# Editing a minibinder against Rv3098A

The target is the putative toxin Rv3098A/RVBD_3098A of Mycobacterium tuberculosis: MVIRGAVYRVDFGDAKRGHEQRGRRYAVVISPGSMPWSVVTVVPTSTSAQPAVFRPELEVMGTKTRFLVDQIRTIGIVYVHGDPVDYLDRDQMAKVEHAVARYLGL

The starting binder has 65 residues: SNLTREEFAEAAFVITSIRTFMAEGDLDLMRIALEFAKAQKVEFSDDNKAFIQESIEEYKRRLAS

Computed backbone of the complex, before any changes:
């Protein structure tokens, strides 16, 4: 279904008011690969967001990208569109997971 | 943390889902996330245990309104 550590195009509901156009974001999936509830936990990415302690910067999709751990959320899997556009390798995923652990107190 | 990678992924999912569904006001999904949190064998930190307990009380308040 979805792959943990893969980066997807995602439409977040924040732009949904009536017939609003969907804002396209990219996000990495960090929840387990199979979930019984058709939801996934994702960390949004941005190339333009302000730096912060919970926003590790990694090279993905051919560019420097901040992983907005402070905007972590769970969304319906129906909002994850298409095939993965990139994958985090083990070291990159560990950096994101470390920031998530600190942010959530895990 | 002493969590395995699998336990970490589950714990992150639980805490994030409670936060998300509480903010969105989805009481059905909030209840399910809280029930899943109670069923976990993962030992949450004291701060997360308190957060889960506070979330249970908030869920009850929203049911009563």
């Amino acid at each position: 279904m979805v792959i943990r550590g893969a980066v997807y195009r995602v439409d977040f509901g924040d732009a949904k008011r009536g017939h609003e156009q969907r804002g396209r974001r990219y996000a990495v999936v960090i929840s387990p690969g199979s979930m019984p509830w058709s939801v996934v936990t994702v960390v949004p990415t941005s190339t333009s967001a302000q730096p912060a302690v919970f926003r590790p910067e990694l090279e993905v999709m051919g560019t420097k990208t901040r992983f907005l751990v402070d905007q972590i959320r769970t969304i319906g899997i129906v909002y994850v569109h298409g095939d993965p556009v990139d994958y985090l390798d083990r070291d990159q995923m560990a950096k994101v997971e470390h920031a998530v652990a600190r942010y959530l107190g895990l | 943390s002493n969590l395995t990678r699998e336990e970490f992924a589950e714990a992150a999912f639980v805490i994030t889902s409670i936060r998300t569904f509480m903010a969105e006001g989805d009481l059905d999904l909030m209840r399910i996330a809280l029930e899943f949190a109670k069923a976990q064998k993962v030992e949450f930190s004291d701060d997360n245990k308190a957060f889960i307990q506070e979330s249970i009380e908030e869920y009850k308040r929203r049911l009563a309104s």

The site combines a nonpolar patch at the target's C-terminus (V100, A101, L104, L106), a strand surface (V39, T41, R73, T74) with neighboring I72, and a loop around P32 and M35. Binder helix 1 spans all three, helix 2 meets the loop, and binder S45 and N48 hydrogen-bond to the backbone of the target's tail.

All structures here are modeled rather than measured, so every binding effect is a prediction. Each variant is made from and compared with the parent sequence, the best design so far.

## T16F and S17R

Is the binder predicted to bind better with T16F and S17R? No, far worse. Binder T16 rests against target T41, I72 and R73, while S17 hydrogen-bonds to target T74. The variant has no reliable placement, suggesting that one or both larger side chains crowd this surface.

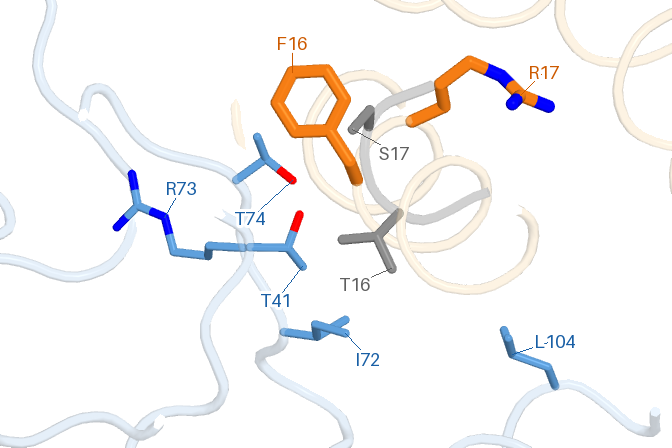
T16F and S17R beside target T41, I72, R73 and T74, with old side chains gray, new ones orange and target residues blue. Dashes in these pictures mark polar contacts in a single prediction; a bond that most other predictions lack is treated as absent in the text.

## R5I and S17Q

Can R5I and S17Q be regarded as beneficial for predicted engagement? No, they are highly detrimental. Binder position 5 loses its salt bridge to target E97, and position 17 trades its hydrogen bond to target T74 for contact with W37. Either loss could matter.

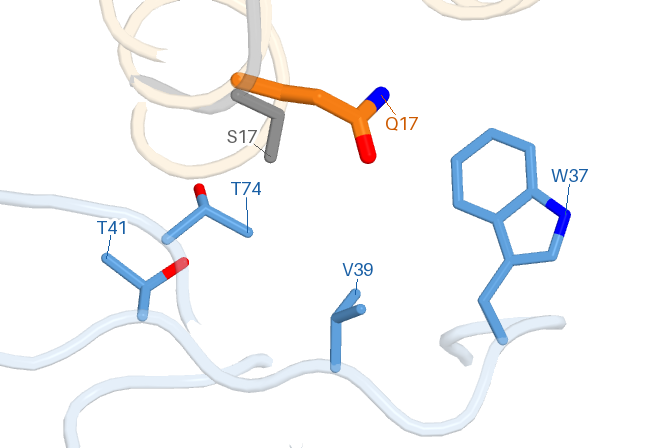
S17Q with target W37, V39, T41 and T74.

## F8R and T16L

What word describes the predicted binding consequence of F8R with T16L? Decline, and a steep one. Binder F8 lies against target E97, V100, A101 and L106, whereas the variant cannot be placed with confidence. A charge may suit that largely nonpolar patch poorly, and leucine may be too long at 16.

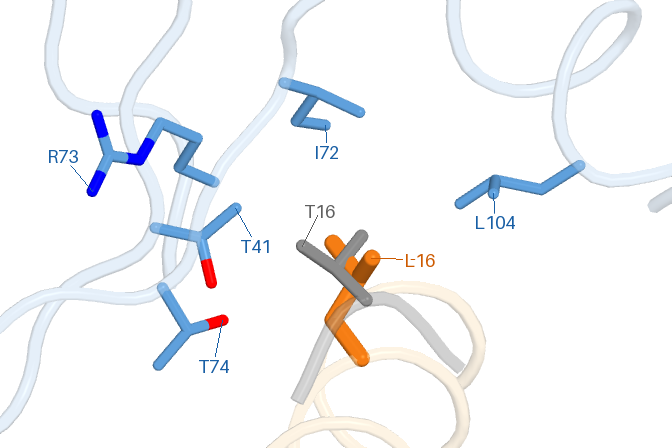
T16L with target T41, I72, R73 and L104.

## E24Q and F36E

Do E24Q and F36E weaken or strengthen the modeled association? They do neither appreciably. Binder position 24 gives up its salt bridge to target R73, while E36 touches target W37 as F36 does. Neither the bridge nor the ring appears essential.

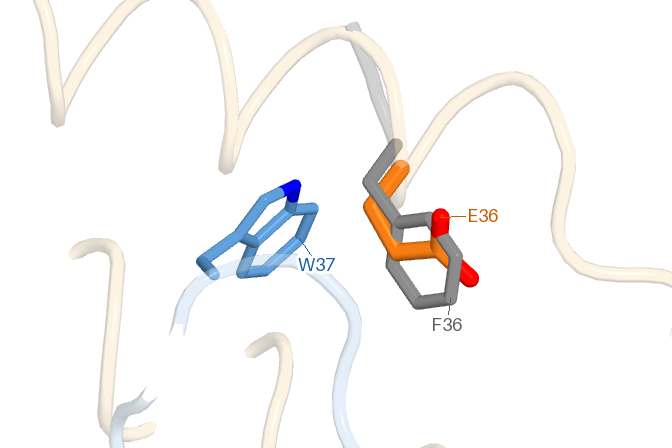
F36E beside target W37.

## F13Y and F36V

Is binding expected to improve with F13Y and F36V? No, it worsens. Binder Y13 keeps target M35 and V39 but loses S31 and W37, and the shorter V36 only grazes W37. Thinner packing against this loop is a plausible cause.

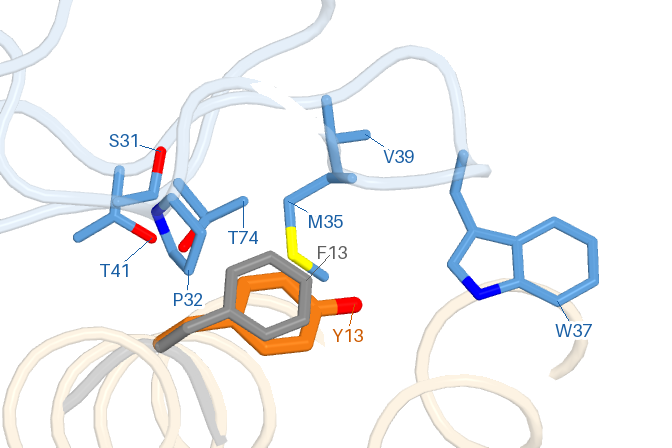
F13Y with target S31, M35, W37 and V39.

## F8H, A12M, I15F and F36I

Do F8H, A12M, I15F and F36I benefit computed engagement? No, they are very harmful. In the parent sequence, positions 8, 12 and 15 face the target's C-terminal patch. Added polarity at 8 or bulk at 12 and 15 could spoil the fit, but no dependable complex emerges to show how.

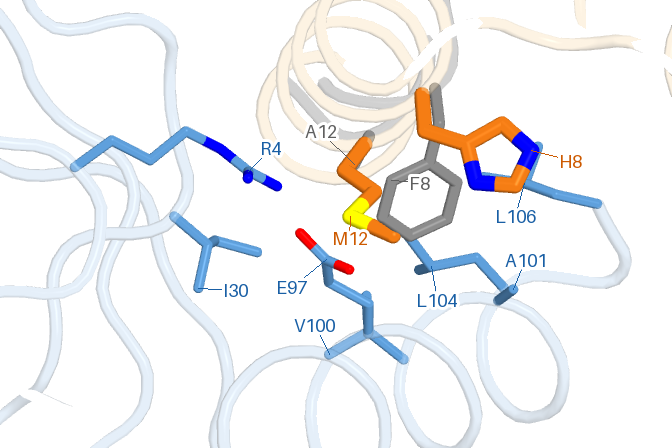
A12M and F8H with target I30, E97, V100, L104 and L106.

## A39K and Q53D

What do A39K and Q53D bring to predicted binding? Improvement, though slight. Binder positions 39, in helix 2, and 53, in helix 3, make no lasting target contact before or after, so contacts do not explain the gain. Both edits enter the parent sequence.

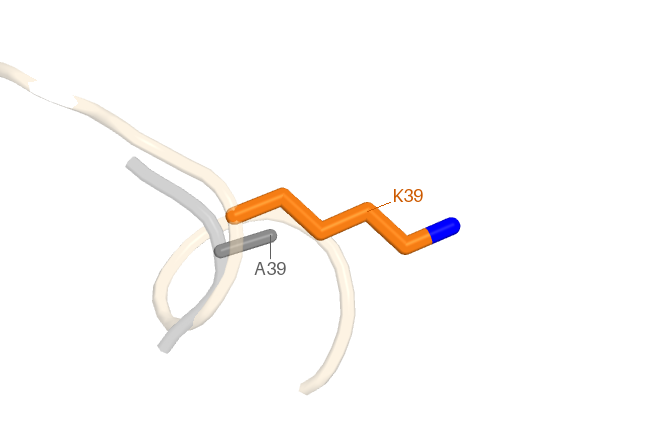
A39K, with no target residue near enough to draw.

## F8L and S45N

Do F8L and S45N weaken or strengthen the predicted association? They strengthen it slightly, and both are kept. Binder L8 stays nonpolar and holds target E97 and A101, though it covers less than F8. Binder N45 preserves the hydrogen bond to target G105, and R5 now also packs against target E97. Neither edit can be credited alone.

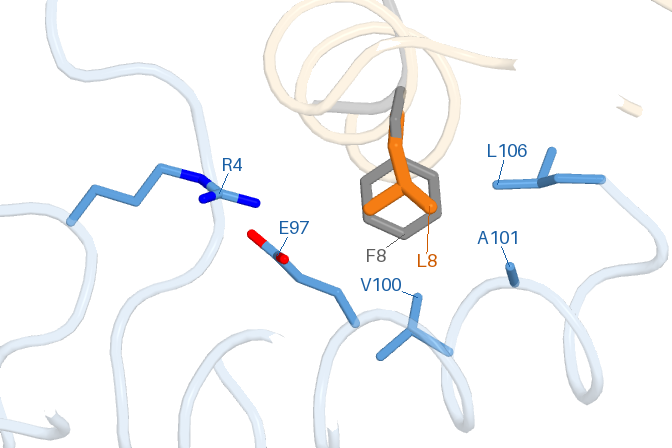
F8L with target E97, V100, A101 and L106.

## T16V, S17P, L27P and K41N

Is modeled binding better with T16V, S17P, L27P and K41N? No, about the same. Binder V16 keeps threonine's contacts and adds target L104, while P17 loses the hydrogen bond to target T74, so gain and loss may cancel. Binder positions 27 and 41 stay off the interface.

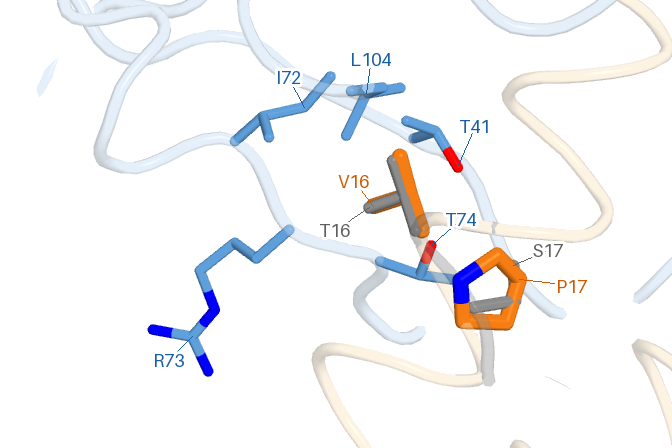
T16V and S17P with target T41, I72, T74 and L104.

## A9S and F13L

Can A9S and F13L be considered beneficial for predicted engagement? No, they are detrimental. Binder S9 exchanges packing against target R4 and P32 for a hydrogen bond to the I30 backbone. Binder L13 loses target P32, W37 and V39, suggesting that leucine cannot replace the broad ring.

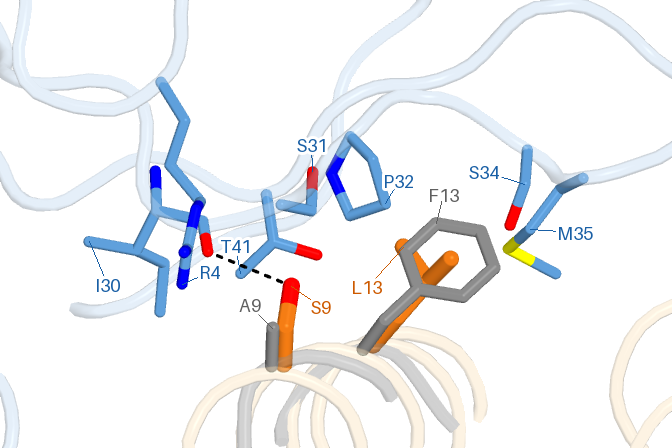
F13L and A9S with target R4, I30, S31, P32 and M35.

## L8F and N48Q

Which word sums up the computed binding effect of L8F with N48Q? Decline, by a wide margin. Binder N48 hydrogen-bonds to the backbone of target L104, but the variant's position is uncertain. Since F8 works in earlier parent sequences, suspicion falls on glutamine, whose extra carbon could misplace the amide.

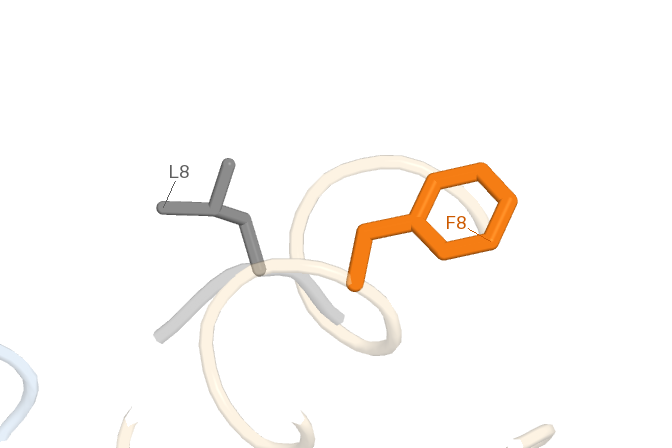
L8F, with the old binder overlaid on the new pose and no target residue within drawing range.

## T16L and T20E

Do T16L and T20E weaken or strengthen the expected association? They weaken it. Binder L16 reaches target L104 but leaves T41 and R73. Binder E20 forms salt bridges with target R17 and R73 in place of a hydrogen bond to the T74 backbone. Close fit may matter more here than added charge pairs.

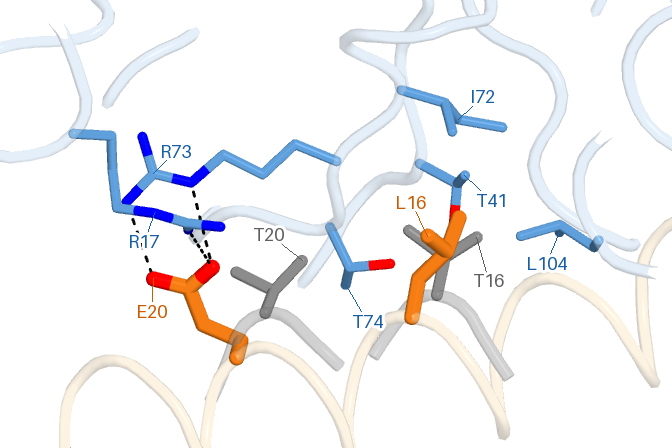
T16L and T20E with target R17, T41, R73, T74 and L104.

## L8F, T16V, M22K and N45T

Is the binder predicted to bind better with L8F, T16V, M22K and N45T? No, about equally well. Binder F8 regains target V100 and L106, and V16 adds target L104, but T45 loses the hydrogen bond to target G105. These shifts may offset one another. Binder position 22 remains out of contact.

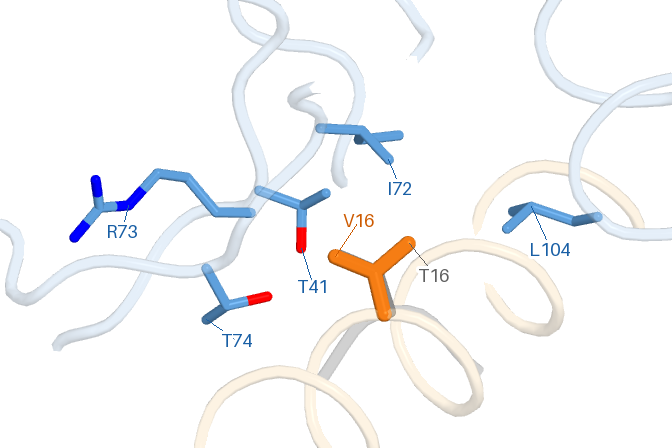
T16V with target T41, I72, R73 and L104.

## L8F, S17T, N48Q and S55A

Are L8F, S17T, N48Q and S55A beneficial for modeled engagement? No, they are severely detrimental. As before with L8F and N48Q together, no convincing bound arrangement appears. Disrupting the bond from binder N48 to target L104 could explain both results, so this says little about S17T or S55A.

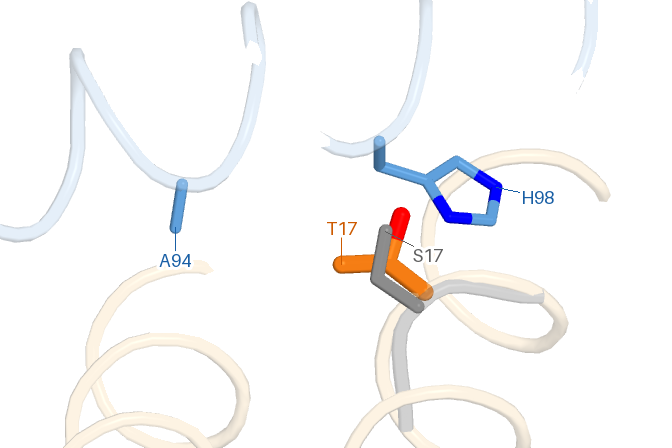
S17T with target A94 and H98, the old binder overlaid on the new pose.

## L3F, L8Y, S17L and F36W

What word captures the predicted binding effect of L3F, L8Y, S17L and F36W? Decline, but a small one. Binder L17 touches target T74 without hydrogen-bonding, Y8 swaps target E97 for L106, and W36 swaps target P36 for M35. Binder F3 finds no steady partner. New contacts may nearly repay the losses.

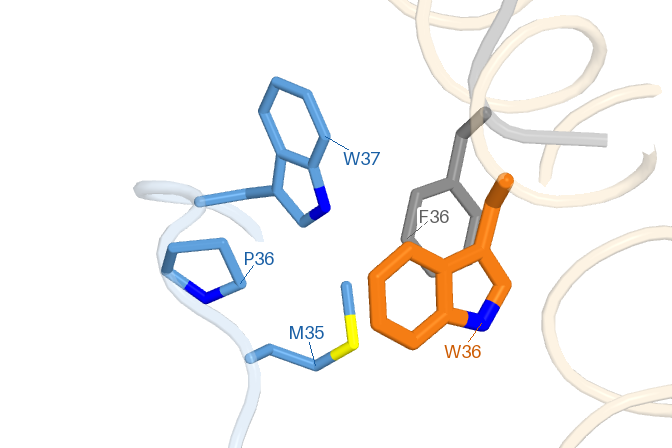
F36W with target M35, P36 and W37.

## A11W and R19F

Do A11W and R19F weaken or strengthen the computed association? They weaken it. Binder positions 11 and 19 still meet target L106 and L104, respectively, while binder S17 stops packing against target T74. The rings gain no new partners and may nudge helix 1 out of place.

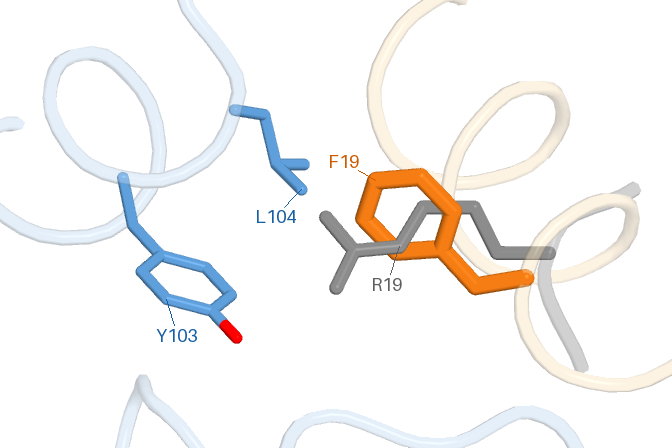
R19F beside target Y103 and L104.

## L3E and N48D

Is predicted binding better with L3E and N48D? No, far worse. Binder L3 only brushes target L106, whereas N48 bonds to the backbone of target L104. The variant has no trustworthy placement, perhaps because aspartate cannot donate that hydrogen bond, or because the target's terminal carboxylate repels the new charges.

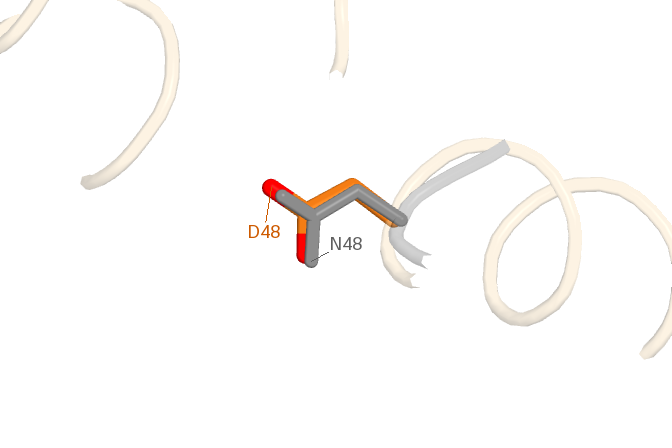
N48D, with the old binder superposed on the new pose and no target residue close enough to show.

## L8N and F21H

Can L8N and F21H be expected to benefit engagement? No, they are strongly detrimental. Binder L8 contacts target E97 and A101, and F21 contacts target T74. With both made polar, the model settles on no clear complex, echoing the variants with arginine or histidine at 8.

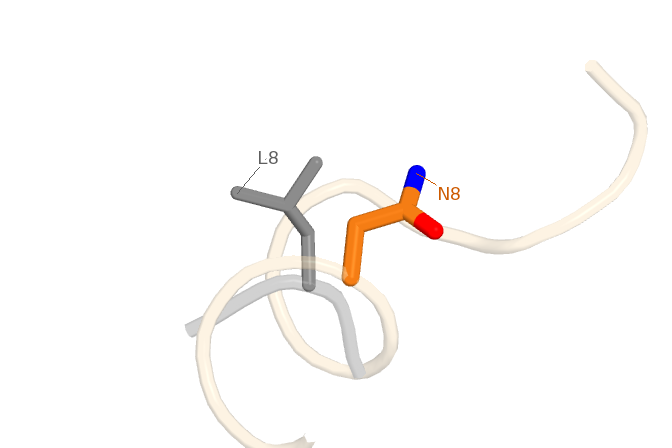
L8N, with the old binder laid over the new pose and no target residue near enough to include.

## T16V, S17T, R19K and A23E

What word describes the predicted binding consequence of T16V, S17T, R19K and A23E? Improvement, and all four edits are kept. Binder V16 adds target L104, T17 retains the hydrogen bond to target T74, K19 stays against target L104, and E23 has no stable contact. Pairing valine's nonpolar surface with an intact hydrogen bond may explain the gain, though no edit is isolated.

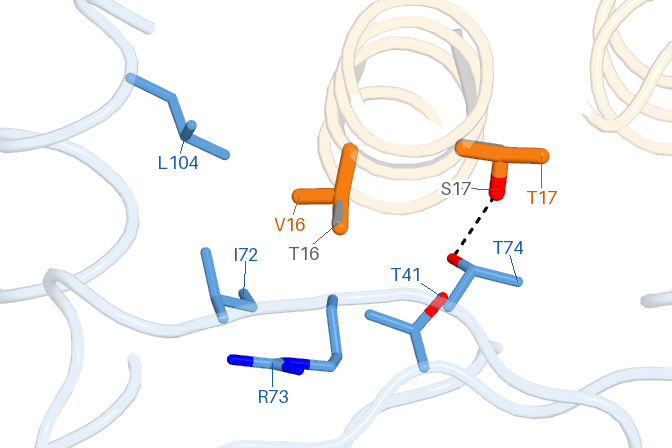
T16V and S17T with target T41, I72, R73, T74 and L104.

## What the target wants

The best design overall carries F8L, T16V, S17T, R19K, A23E, A39K, S45N and Q53D, and is predicted to bind far better than the start: SNLTREELAEAAFVIVTIKTFMEEGDLDLMRIALEFAKKQKVEFNDDNKAFIDESIEEYKRRLAS

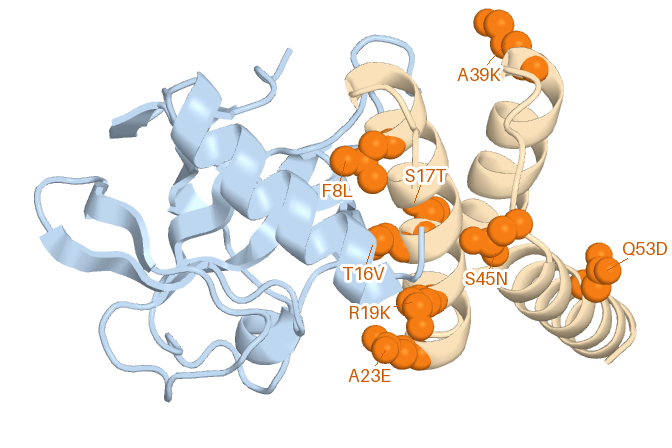
The final complex, with the target pale blue, the binder pale orange and side chains changed from the start as orange spheres.

The predictions favor a closely fitting helix 1. At the target's C-terminal end, that means leucine or phenylalanine at binder position 8, with binder R5 paired to target E97. Against target P32, M35 and V39, they favor phenylalanine at 13. Along the strands they favor compact side chains: valine at 16, and threonines at 17 and 20 that hydrogen-bond to target T74.

Outside helix 1, the favored asparagines at binder positions 45 and 48 hold the backbone of target G105 and L104, while positions 24 and 36 appear more forgiving.

The predictions disfavor strongly polar or charged residues at 8, leucine or phenylalanine at 16, long polar side chains at 17, large rings at 11 and 19, and the tested replacements of binder F13 and N48. Because every variant combines edits, each of these preferences is an inference.